# Mutating an antibody against dihydroneopterin aldolase

The target is dihydroneopterin aldolase from Halobacteriales, possibly a single domain of it.

Target (residues unprefixed): MEPTTRDAACFEAGIKFGALYHQFAGTPVSPESADSLERAIEESIENQPSCESVEVDILTDKLEDEIEHGYTELTGRYMEVEIVIDHEGTEVVTKMEMEDGYPLMKIESVRKE

Starting antibody Fv (heavy chain H:, light chain L:, each numbered sequentially): VH: QVQLQESGPGLVKPSETLSLTCTVSGFSVFVYIYHWVRQAPGKGLEWLGVIDRDEDTLYNTPFTSRLTISVDTSKNQFSLKLSSVTAADTAVYYCARRVLRKGFHWGQGTLVTVSS VL: EIVLTQSPDFQSVTPKEKVTITCRASQSVGYLLHWYQQKPDQSPKLLIKHANRLLSGIPSRFSGSGSGTDFTLTINSLEAEDAATYYCQQVYTSAHTFGQGTKLEIK

Modelled complex:
Amino acid sequence: MEPTTRDAACFEAGIKFGALYHQFAGTPVSPESADSLERAIEESIENQPSCESVEVDILTDKLEDEIEHGYTELTGRYMEVEIVIDHEGTEVVTKMEMEDGYPLMKIESVRKE
Amino acid sequence: QVQLQESGPGLVKPSETLSLTCTVSGFSVFVYIYHWVRQAPGKGLEWLGVIDRDEDTLYNTPFTSRLTISVDTSKNQFSLKLSSVTAADTAVYYCARRVLRKGFHWGQGTLVTVSS
Amino acid sequence: EIVLTQSPDFQSVTPKEKVTITCRASQSVGYLLHWYQQKPDQSPKLLIKHANRLLSGIPSRFSGSGSGTDFTLTINSLEAEDAATYYCQQVYTSAHTFGQGTKLEIK
Repeated sequence: MEPTTRDAACFEAGIKFGALYHQFAGTPVSPESADSLERAIEESIENQPSCESVEVDILTDKLEDEIEHGYTELTGRYMEVEIVIDHEGTEVVTKMEMEDGYPLMKIESVRKE
Repeated sequence: QVQLQESGPGLVKPSETLSLTCTVSGFSVFVYIYHWVRQAPGKGLEWLGVIDRDEDTLYNTPFTSRLTISVDTSKNQFSLKLSSVTAADTAVYYCARRVLRKGFHWGQGTLVTVSS
Repeated sequence: EIVLTQSPDFQSVTPKEKVTITCRASQSVGYLLHWYQQKPDQSPKLLIKHANRLLSGIPSRFSGSGSGTDFTLTINSLEAEDAATYYCQQVYTSAHTFGQGTKLEIK
């Protein structure tokens, strides 16, 4: 059975999340640097094929419990992410947020245009 | 990136229904979560309601009986209908997109006057 | 239902003075409170998100503090261009409600 356009679009969304996390997890972050880091993540991933939109919100209240010497390392626990993919006319909305103590990546919707 | 533009009649008669449309460009309307906010002349910002990508709505309590927010995916629009209007409903109406929990991306706003 | 109460409603201020505006929430919103500036005939402009994160391009004389129920916006040395109305907004619930506003005027 051949993969559908929907299967391919969802796979692209997974690739974009993997790229985001692999490139930016472990990056030093502080409340003061959070906004510029958000923009860097968003612009870096948005430039990739099929990627329509990336929105990142670094949760500074979560950072304060982990900060030593004015910064900590960025992990999925400290951010919410939303990625929109358009692959060959199929739009996929995905989101990462904390669920039950784990930064869970989920597909929110899949629609053909 | 996402652009929002309110449109609709600038004048509505009392007791009629105020109807506004927000046109979304740059992205499909169902991708994001949208709000309506209004501001009466000389008054503060008043949150009216929200519609999510599943078309579930939540309205500010004073408006639950009069307000309807809906989406038209074929026209890439979402809309507001406010029934039984009075002069107190005269305001600038803004559509807005929620940006996670970082605030709103606002439309330009449109003045609606309720007058005979 | 979260009610935000700002203080004062209105303040007439002299340039170069320090200005403090408060916002009190009826229940805890953590750090999920924003501050907006609105000049006449303009859309609201976001100044500070998450209580204390100053947005890029906003002058450093603006700062925010607080968490839970009590929040403060500070303008350290007021400029004439800062005459505007200021609003707090909570984004803790789906109902992203606003405070009633604080109008600043220059003497």

All structures and binding outcomes here are computed predictions, not measurements.

## 1. How does H:Phe30Trp look for binding?

Promising: predicted binding improves. Phenylalanine rests against Arg111 alone, while the larger tryptophan also reaches Val93 and Ser109 and hydrogen-bonds to Glu91. That broader fit probably explains the gain, and this variant becomes the reference for the next trial.

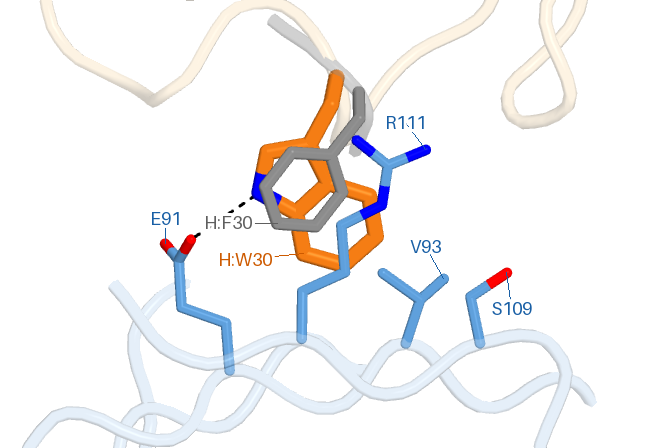
H:Phe30Trp, with the old side chain gray, the new one orange, and target residues Glu91, Val93, Ser109 and Arg111 blue. Each close-up shows one of several predicted models, with close polar atoms joined by dashes; the discussion ignores those that don't recur across predictions.

## 2. Are H:Phe27Tyr and H:Leu100Tyr bad news?

Yes, modelled binding suffers badly, with no reliable pose. In the reference, H:Phe27 lies against Glu52 and Ser53, and H:Leu100 against Glu55, Val56 and Asp57. Either strand contact may lack room for tyrosine.

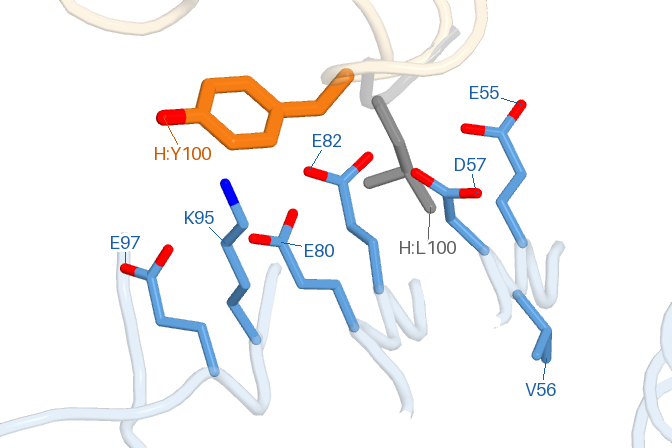
H:Leu100Tyr overlaid on the reference pose, near Glu55, Val56 and Asp57.

## 3. Does binding drop with H:Arg101His and L:Arg53Asp?

Yes, it is predicted to drop sharply, and the pose becomes uncertain. H:Arg101 only grazes the target, but L:Arg53 forms salt bridges with Asp35 and Glu38. Aspartate could repel those acids, although the trial cannot separate the mutations.

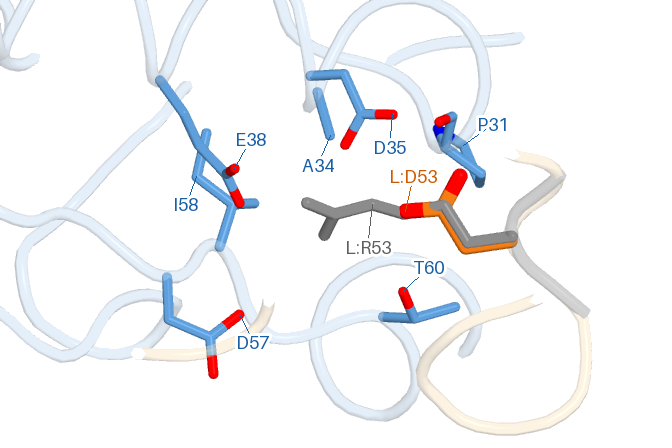
L:Arg53Asp overlaid on the reference pose, near Asp35, Glu38 and Ile58.

## 4. Is binding better after H:Arg53Ala and L:Leu54His?

No, it is computed to be far worse, without a dependable complex. Alanine cannot keep the H:Arg53 salt bridge to Glu82. That seems the likelier cost, since L:Leu54 only brushes Asp35, but either mutation could contribute.

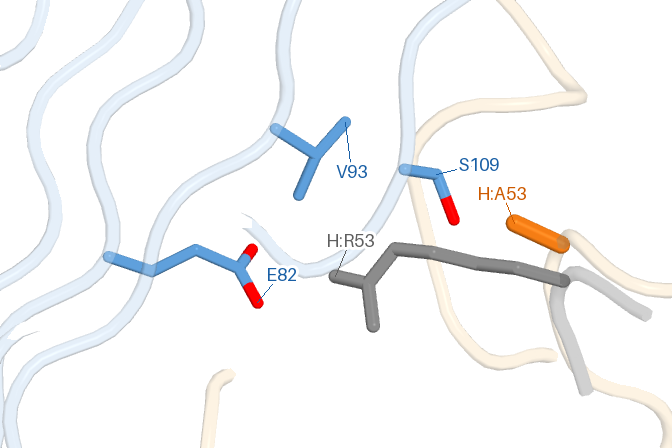
H:Arg53Ala overlaid on the reference pose, near Glu82 and Val93.

## 5. How do H:Arg97Leu and H:Lys102Ala look?

Poor: predicted binding deteriorates greatly, and no clear pose emerges. H:Arg97 pairs with Glu55, while H:Lys102 bridges Glu38 and Glu42 and hydrogen-bonds to the Val56 backbone. Removing both positive charges presumably leaves these acids without partners.

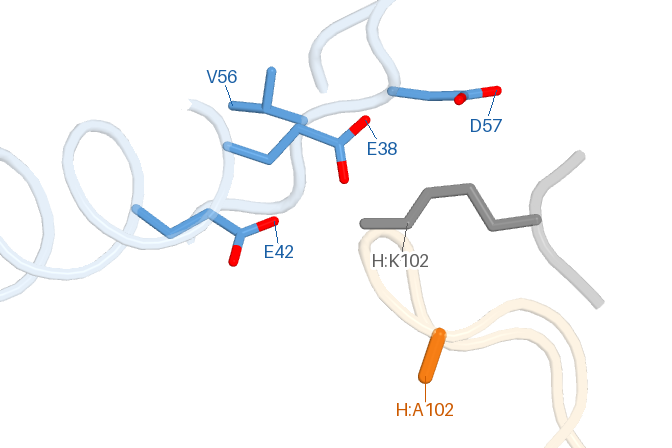
H:Lys102Ala overlaid on the reference pose, near Glu38, Glu42 and Val56.

## 6. Is L:Arg53Tyr bad news?

No, the prediction is roughly neutral, so the reference stays. Arginine's salt bridges and its bond to the Ile58 backbone disappear. In exchange, tyrosine packs around Pro31, Ala34 and Thr60 and bonds to the Asp35 backbone, while L:Lys49 gains a salt bridge to Asp57. The changes appear to balance.

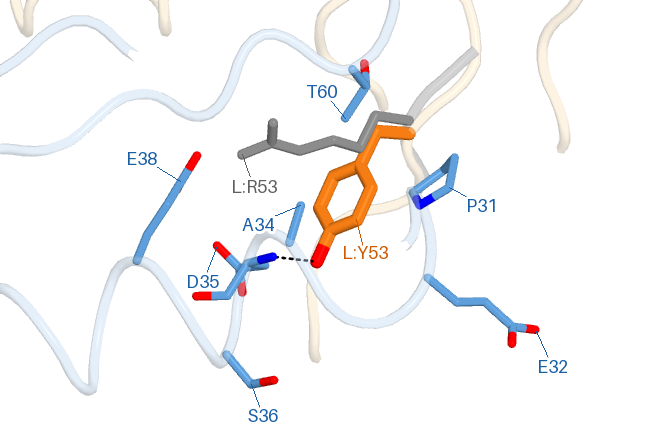
L:Arg53Tyr with Pro31, Ala34, Asp35 and Thr60.

## 7. Does binding go down with H:Phe27Ile and H:Val31Leu?

Yes, steeply in the model, which cannot place the antibody reliably. The ring against Glu52 and Ser53 is removed, and the valine against Val84 and Val93 gives way to a longer side chain. Both replacements are hydrophobic, suggesting that shape matters at one or both sites.

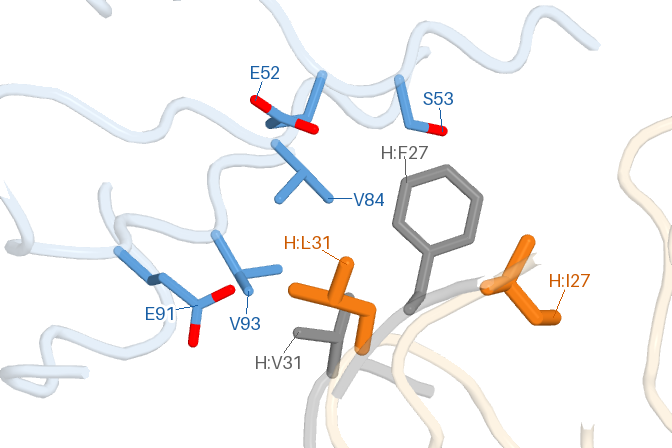
H:Phe27Ile and H:Val31Leu overlaid on the reference pose, near Glu52, Ser53, Val84 and Val93.

## 8. Is binding better after L:Arg53Gln, or not?

Better, the prediction says, and this becomes the reference. Glutamine gives up the salt bridges but keeps the hydrogen bond to the Ile58 backbone and adds one to Thr60. The L:Ser56 backbone also gains a bond to Asp35. Well-placed hydrogen bonds seem to outweigh charge here.

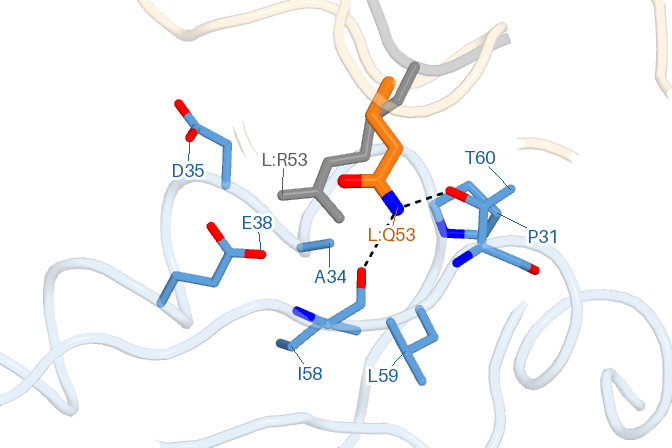
L:Arg53Gln with Asp35, Glu38, Ile58 and Thr60.

## 9. How do H:Trp30Val and H:Leu100Thr look?

Poor: expected binding falls a long way, leaving the pose unresolved. Both side chains shrink, so valine probably cannot span Glu91, Val93 and Arg111, and threonine may cover less of the Glu55 to Asp57 strand.

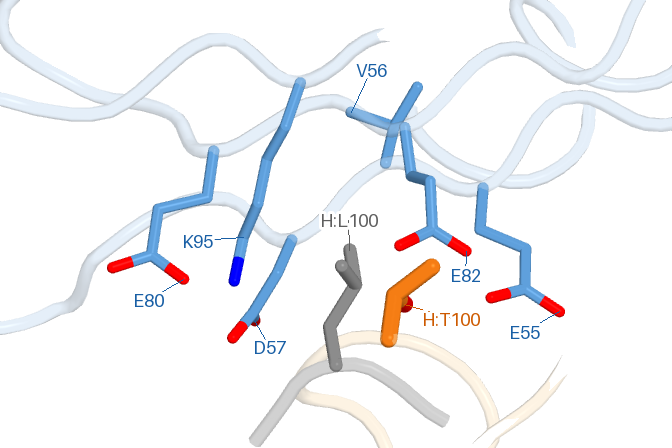
H:Leu100Thr overlaid on the reference pose, near Glu55, Val56 and Asp57.

## 10. Are H:Val99Ile and L:Tyr31Phe bad news?

Yes, predicted binding suffers. Isoleucine makes fuller contact with Glu55, but L:Phe31 keeps only Asp61 where tyrosine also meets Thr60 and Glu64. L:Gln53 loses its bond to Ile58 too. The light-chain losses may outweigh the extra packing.

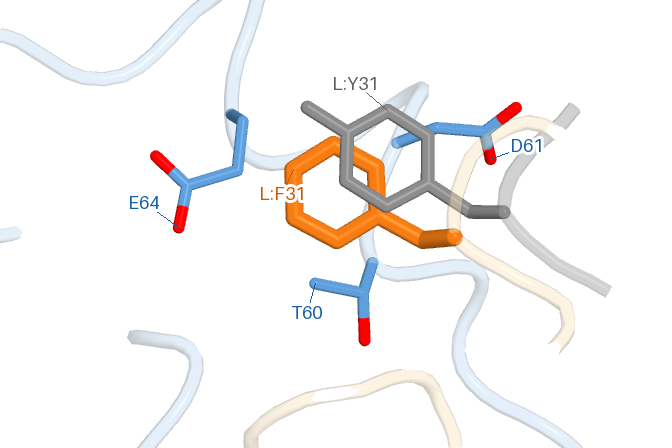
L:Tyr31Phe with Thr60, Asp61 and Glu64.

## 11. Does binding fall with H:Phe27Asn and H:Leu100Asn?

Yes, computed binding falls heavily, with no trustworthy pose. Small, polar asparagines probably cannot replace the nonpolar surfaces lying against Glu52 and Ser53 and along Glu55 to Asp57.

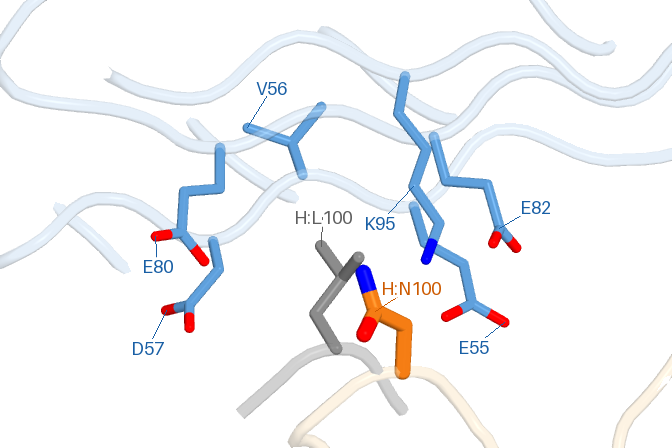
H:Leu100Asn with Glu55, Val56 and Asp57.

## 12. Is binding better after L:Gln53Leu?

No, it is predicted to be much worse, and the antibody's placement is uncertain. Leucine is about glutamine's size, but its side chain cannot hydrogen-bond to Ile58 or Thr60. Arginine, tyrosine and glutamine all bond to the target backbone, suggesting that this position needs a donor.

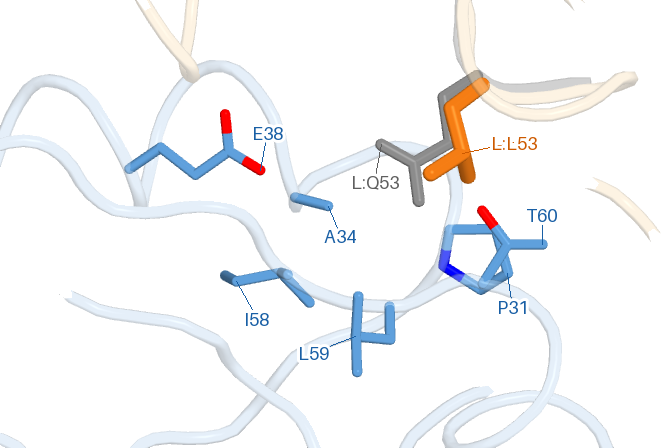
L:Gln53Leu overlaid on the reference pose, near Ile58 and Thr60.

## 13. How does H:Trp30Glu look?

Poor: modelled binding deteriorates severely, without a settled pose. Glutamate removes the ring covering Val93 and Arg111 and likely repels Glu91, tryptophan's hydrogen-bond partner.

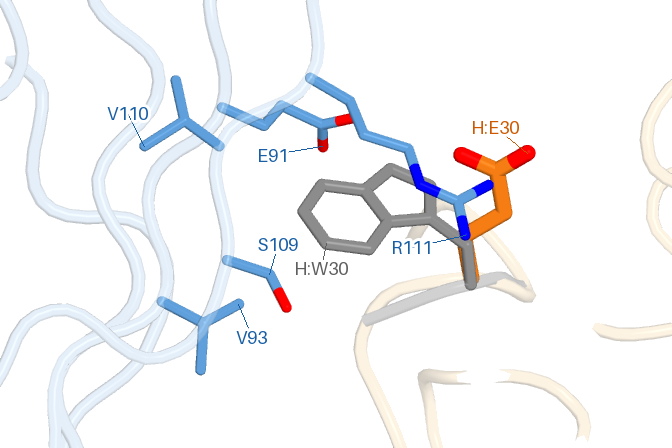
H:Trp30Glu overlaid on the reference pose, near Glu91, Val93 and Arg111.

## 14. Is L:His50Asn bad news?

Yes, predicted binding suffers greatly. Histidine packs against Asp57 and hydrogen-bonds to it, whereas asparagine hardly reaches it. The bonds from H:Trp30 to Glu91 and L:Gln53 to Ile58 also vanish, so histidine may help seat the whole antibody.

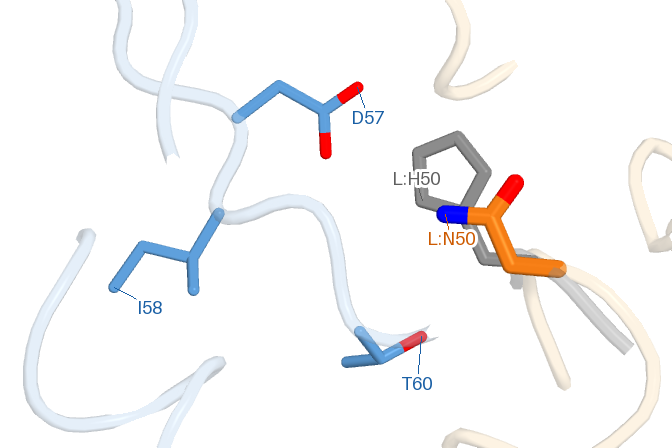
L:His50Asn with Asp57, Ile58 and Thr60.

## 15. Does binding go down with H:Tyr32Phe and H:Arg97Lys?

No, predicted binding rises substantially, and both mutations join the reference. Phenylalanine loses tyrosine's hydrogen bond to Ser53 and only skims the target, while lysine keeps arginine's salt bridge to Glu55. These contacts do not explain the gain, and neither mutation can be credited alone.

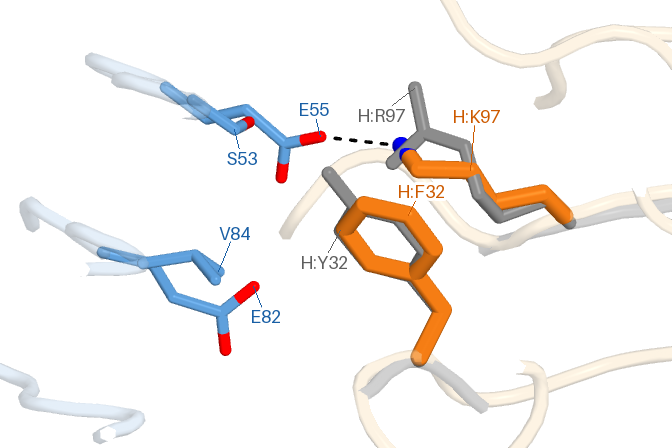
H:Tyr32Phe and H:Arg97Lys with Ser53, Glu55, Glu82 and Val84.

## 16. Is binding better after H:Phe32Ile and L:Leu54Phe?

No, it is computed to be far worse, with no convincing complex. Both original residues touch the target only lightly, so contacts explain little. Altered loop shape is one possibility.

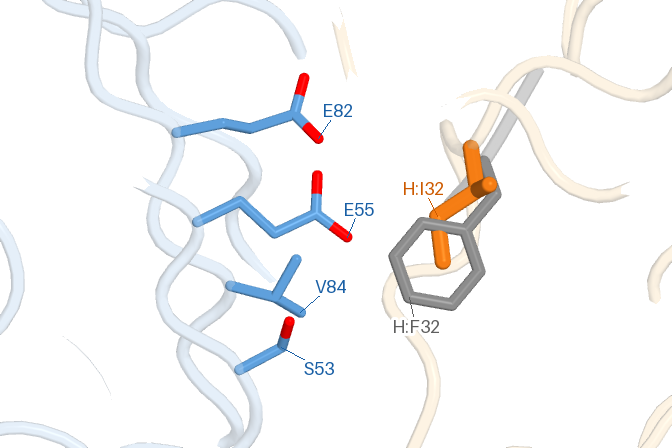
H:Phe32Ile overlaid on the reference pose, near Ser53, Glu55, Glu82 and Val84.

## 17. How does L:Leu54Val look?

Unremarkable, with predicted binding about unchanged, so the reference keeps leucine. Both side chains merely brush Pro31 and Asp35, which probably leaves little to lose by trimming.

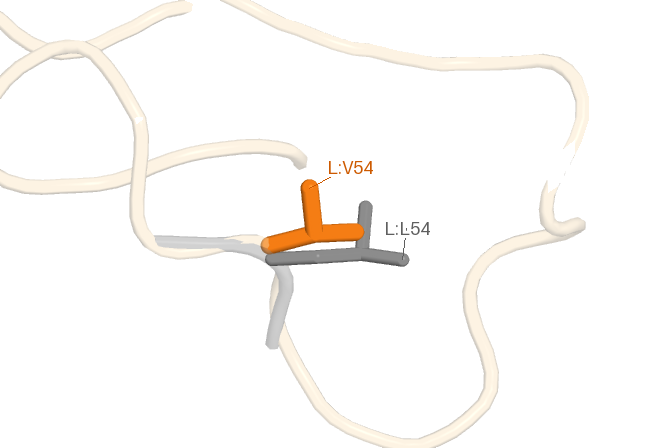
L:Leu54Val, with no target residue close enough to draw.

## 18. Is H:Lys97His bad news?

Yes, expected binding drops sharply, and the pose is unreliable. Histidine is shorter than lysine or arginine and mostly uncharged at neutral pH, so it probably cannot sustain their salt bridge to Glu55.

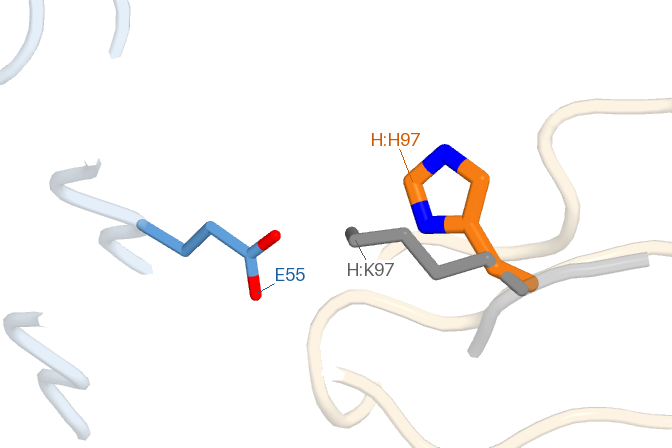
H:Lys97His overlaid on the reference pose, near Glu55.

## What this target wants

The best design comes from trial 15 and carries H:Phe30Trp, H:Tyr32Phe, H:Arg97Lys and L:Arg53Gln. Its interface is confidently modelled, and its predicted binding is far better than the starting antibody's.

Final sequence: VH: QVQLQESGPGLVKPSETLSLTCTVSGFSVWVFIYHWVRQAPGKGLEWLGVIDRDEDTLYNTPFTSRLTISVDTSKNQFSLKLSSVTAADTAVYYCAKRVLRKGFHWGQGTLVTVSS VL: EIVLTQSPDFQSVTPKEKVTITCRASQSVGYLLHWYQQKPDQSPKLLIKHANQLLSGIPSRFSGSGSGTDFTLTINSLEAEDAATYYCQQVYTSAHTFGQGTKLEIK

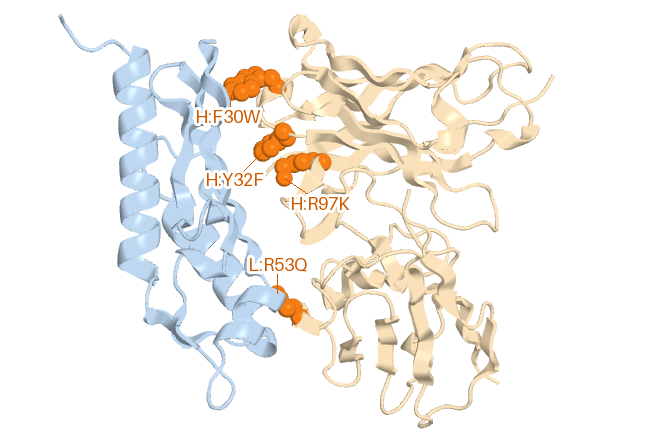
The final complex, with the target pale blue, the antibody pale orange and the mutated side chains as orange spheres.

The predictions favor long, positive side chains facing this acidic site: H:Lys97 at Glu55, H:Lys102 at Glu38 and Glu42, and H:Arg53 at Glu82. Along the strands, they favor a broad, hydrogen-bonding ring at H:Trp30 and well-fitted hydrophobic residues at H:Phe27, H:Val31 and H:Leu100, with aromatic H:Phe32 nearby. Of these positions, only H:30 and H:97 were varied alone, so the others are less certain.

On the light chain, the predictions favor hydrogen bonds from L:His50 to Asp57 and from L:Gln53 to Ile58 and Thr60, probably helped by L:Tyr31 lying against the neighboring helix. They argue against placing acids beside the target's acids, shrinking the main packing residues, or swapping hydrogen-bond donors and salt-bridge partners for nonpolar side chains.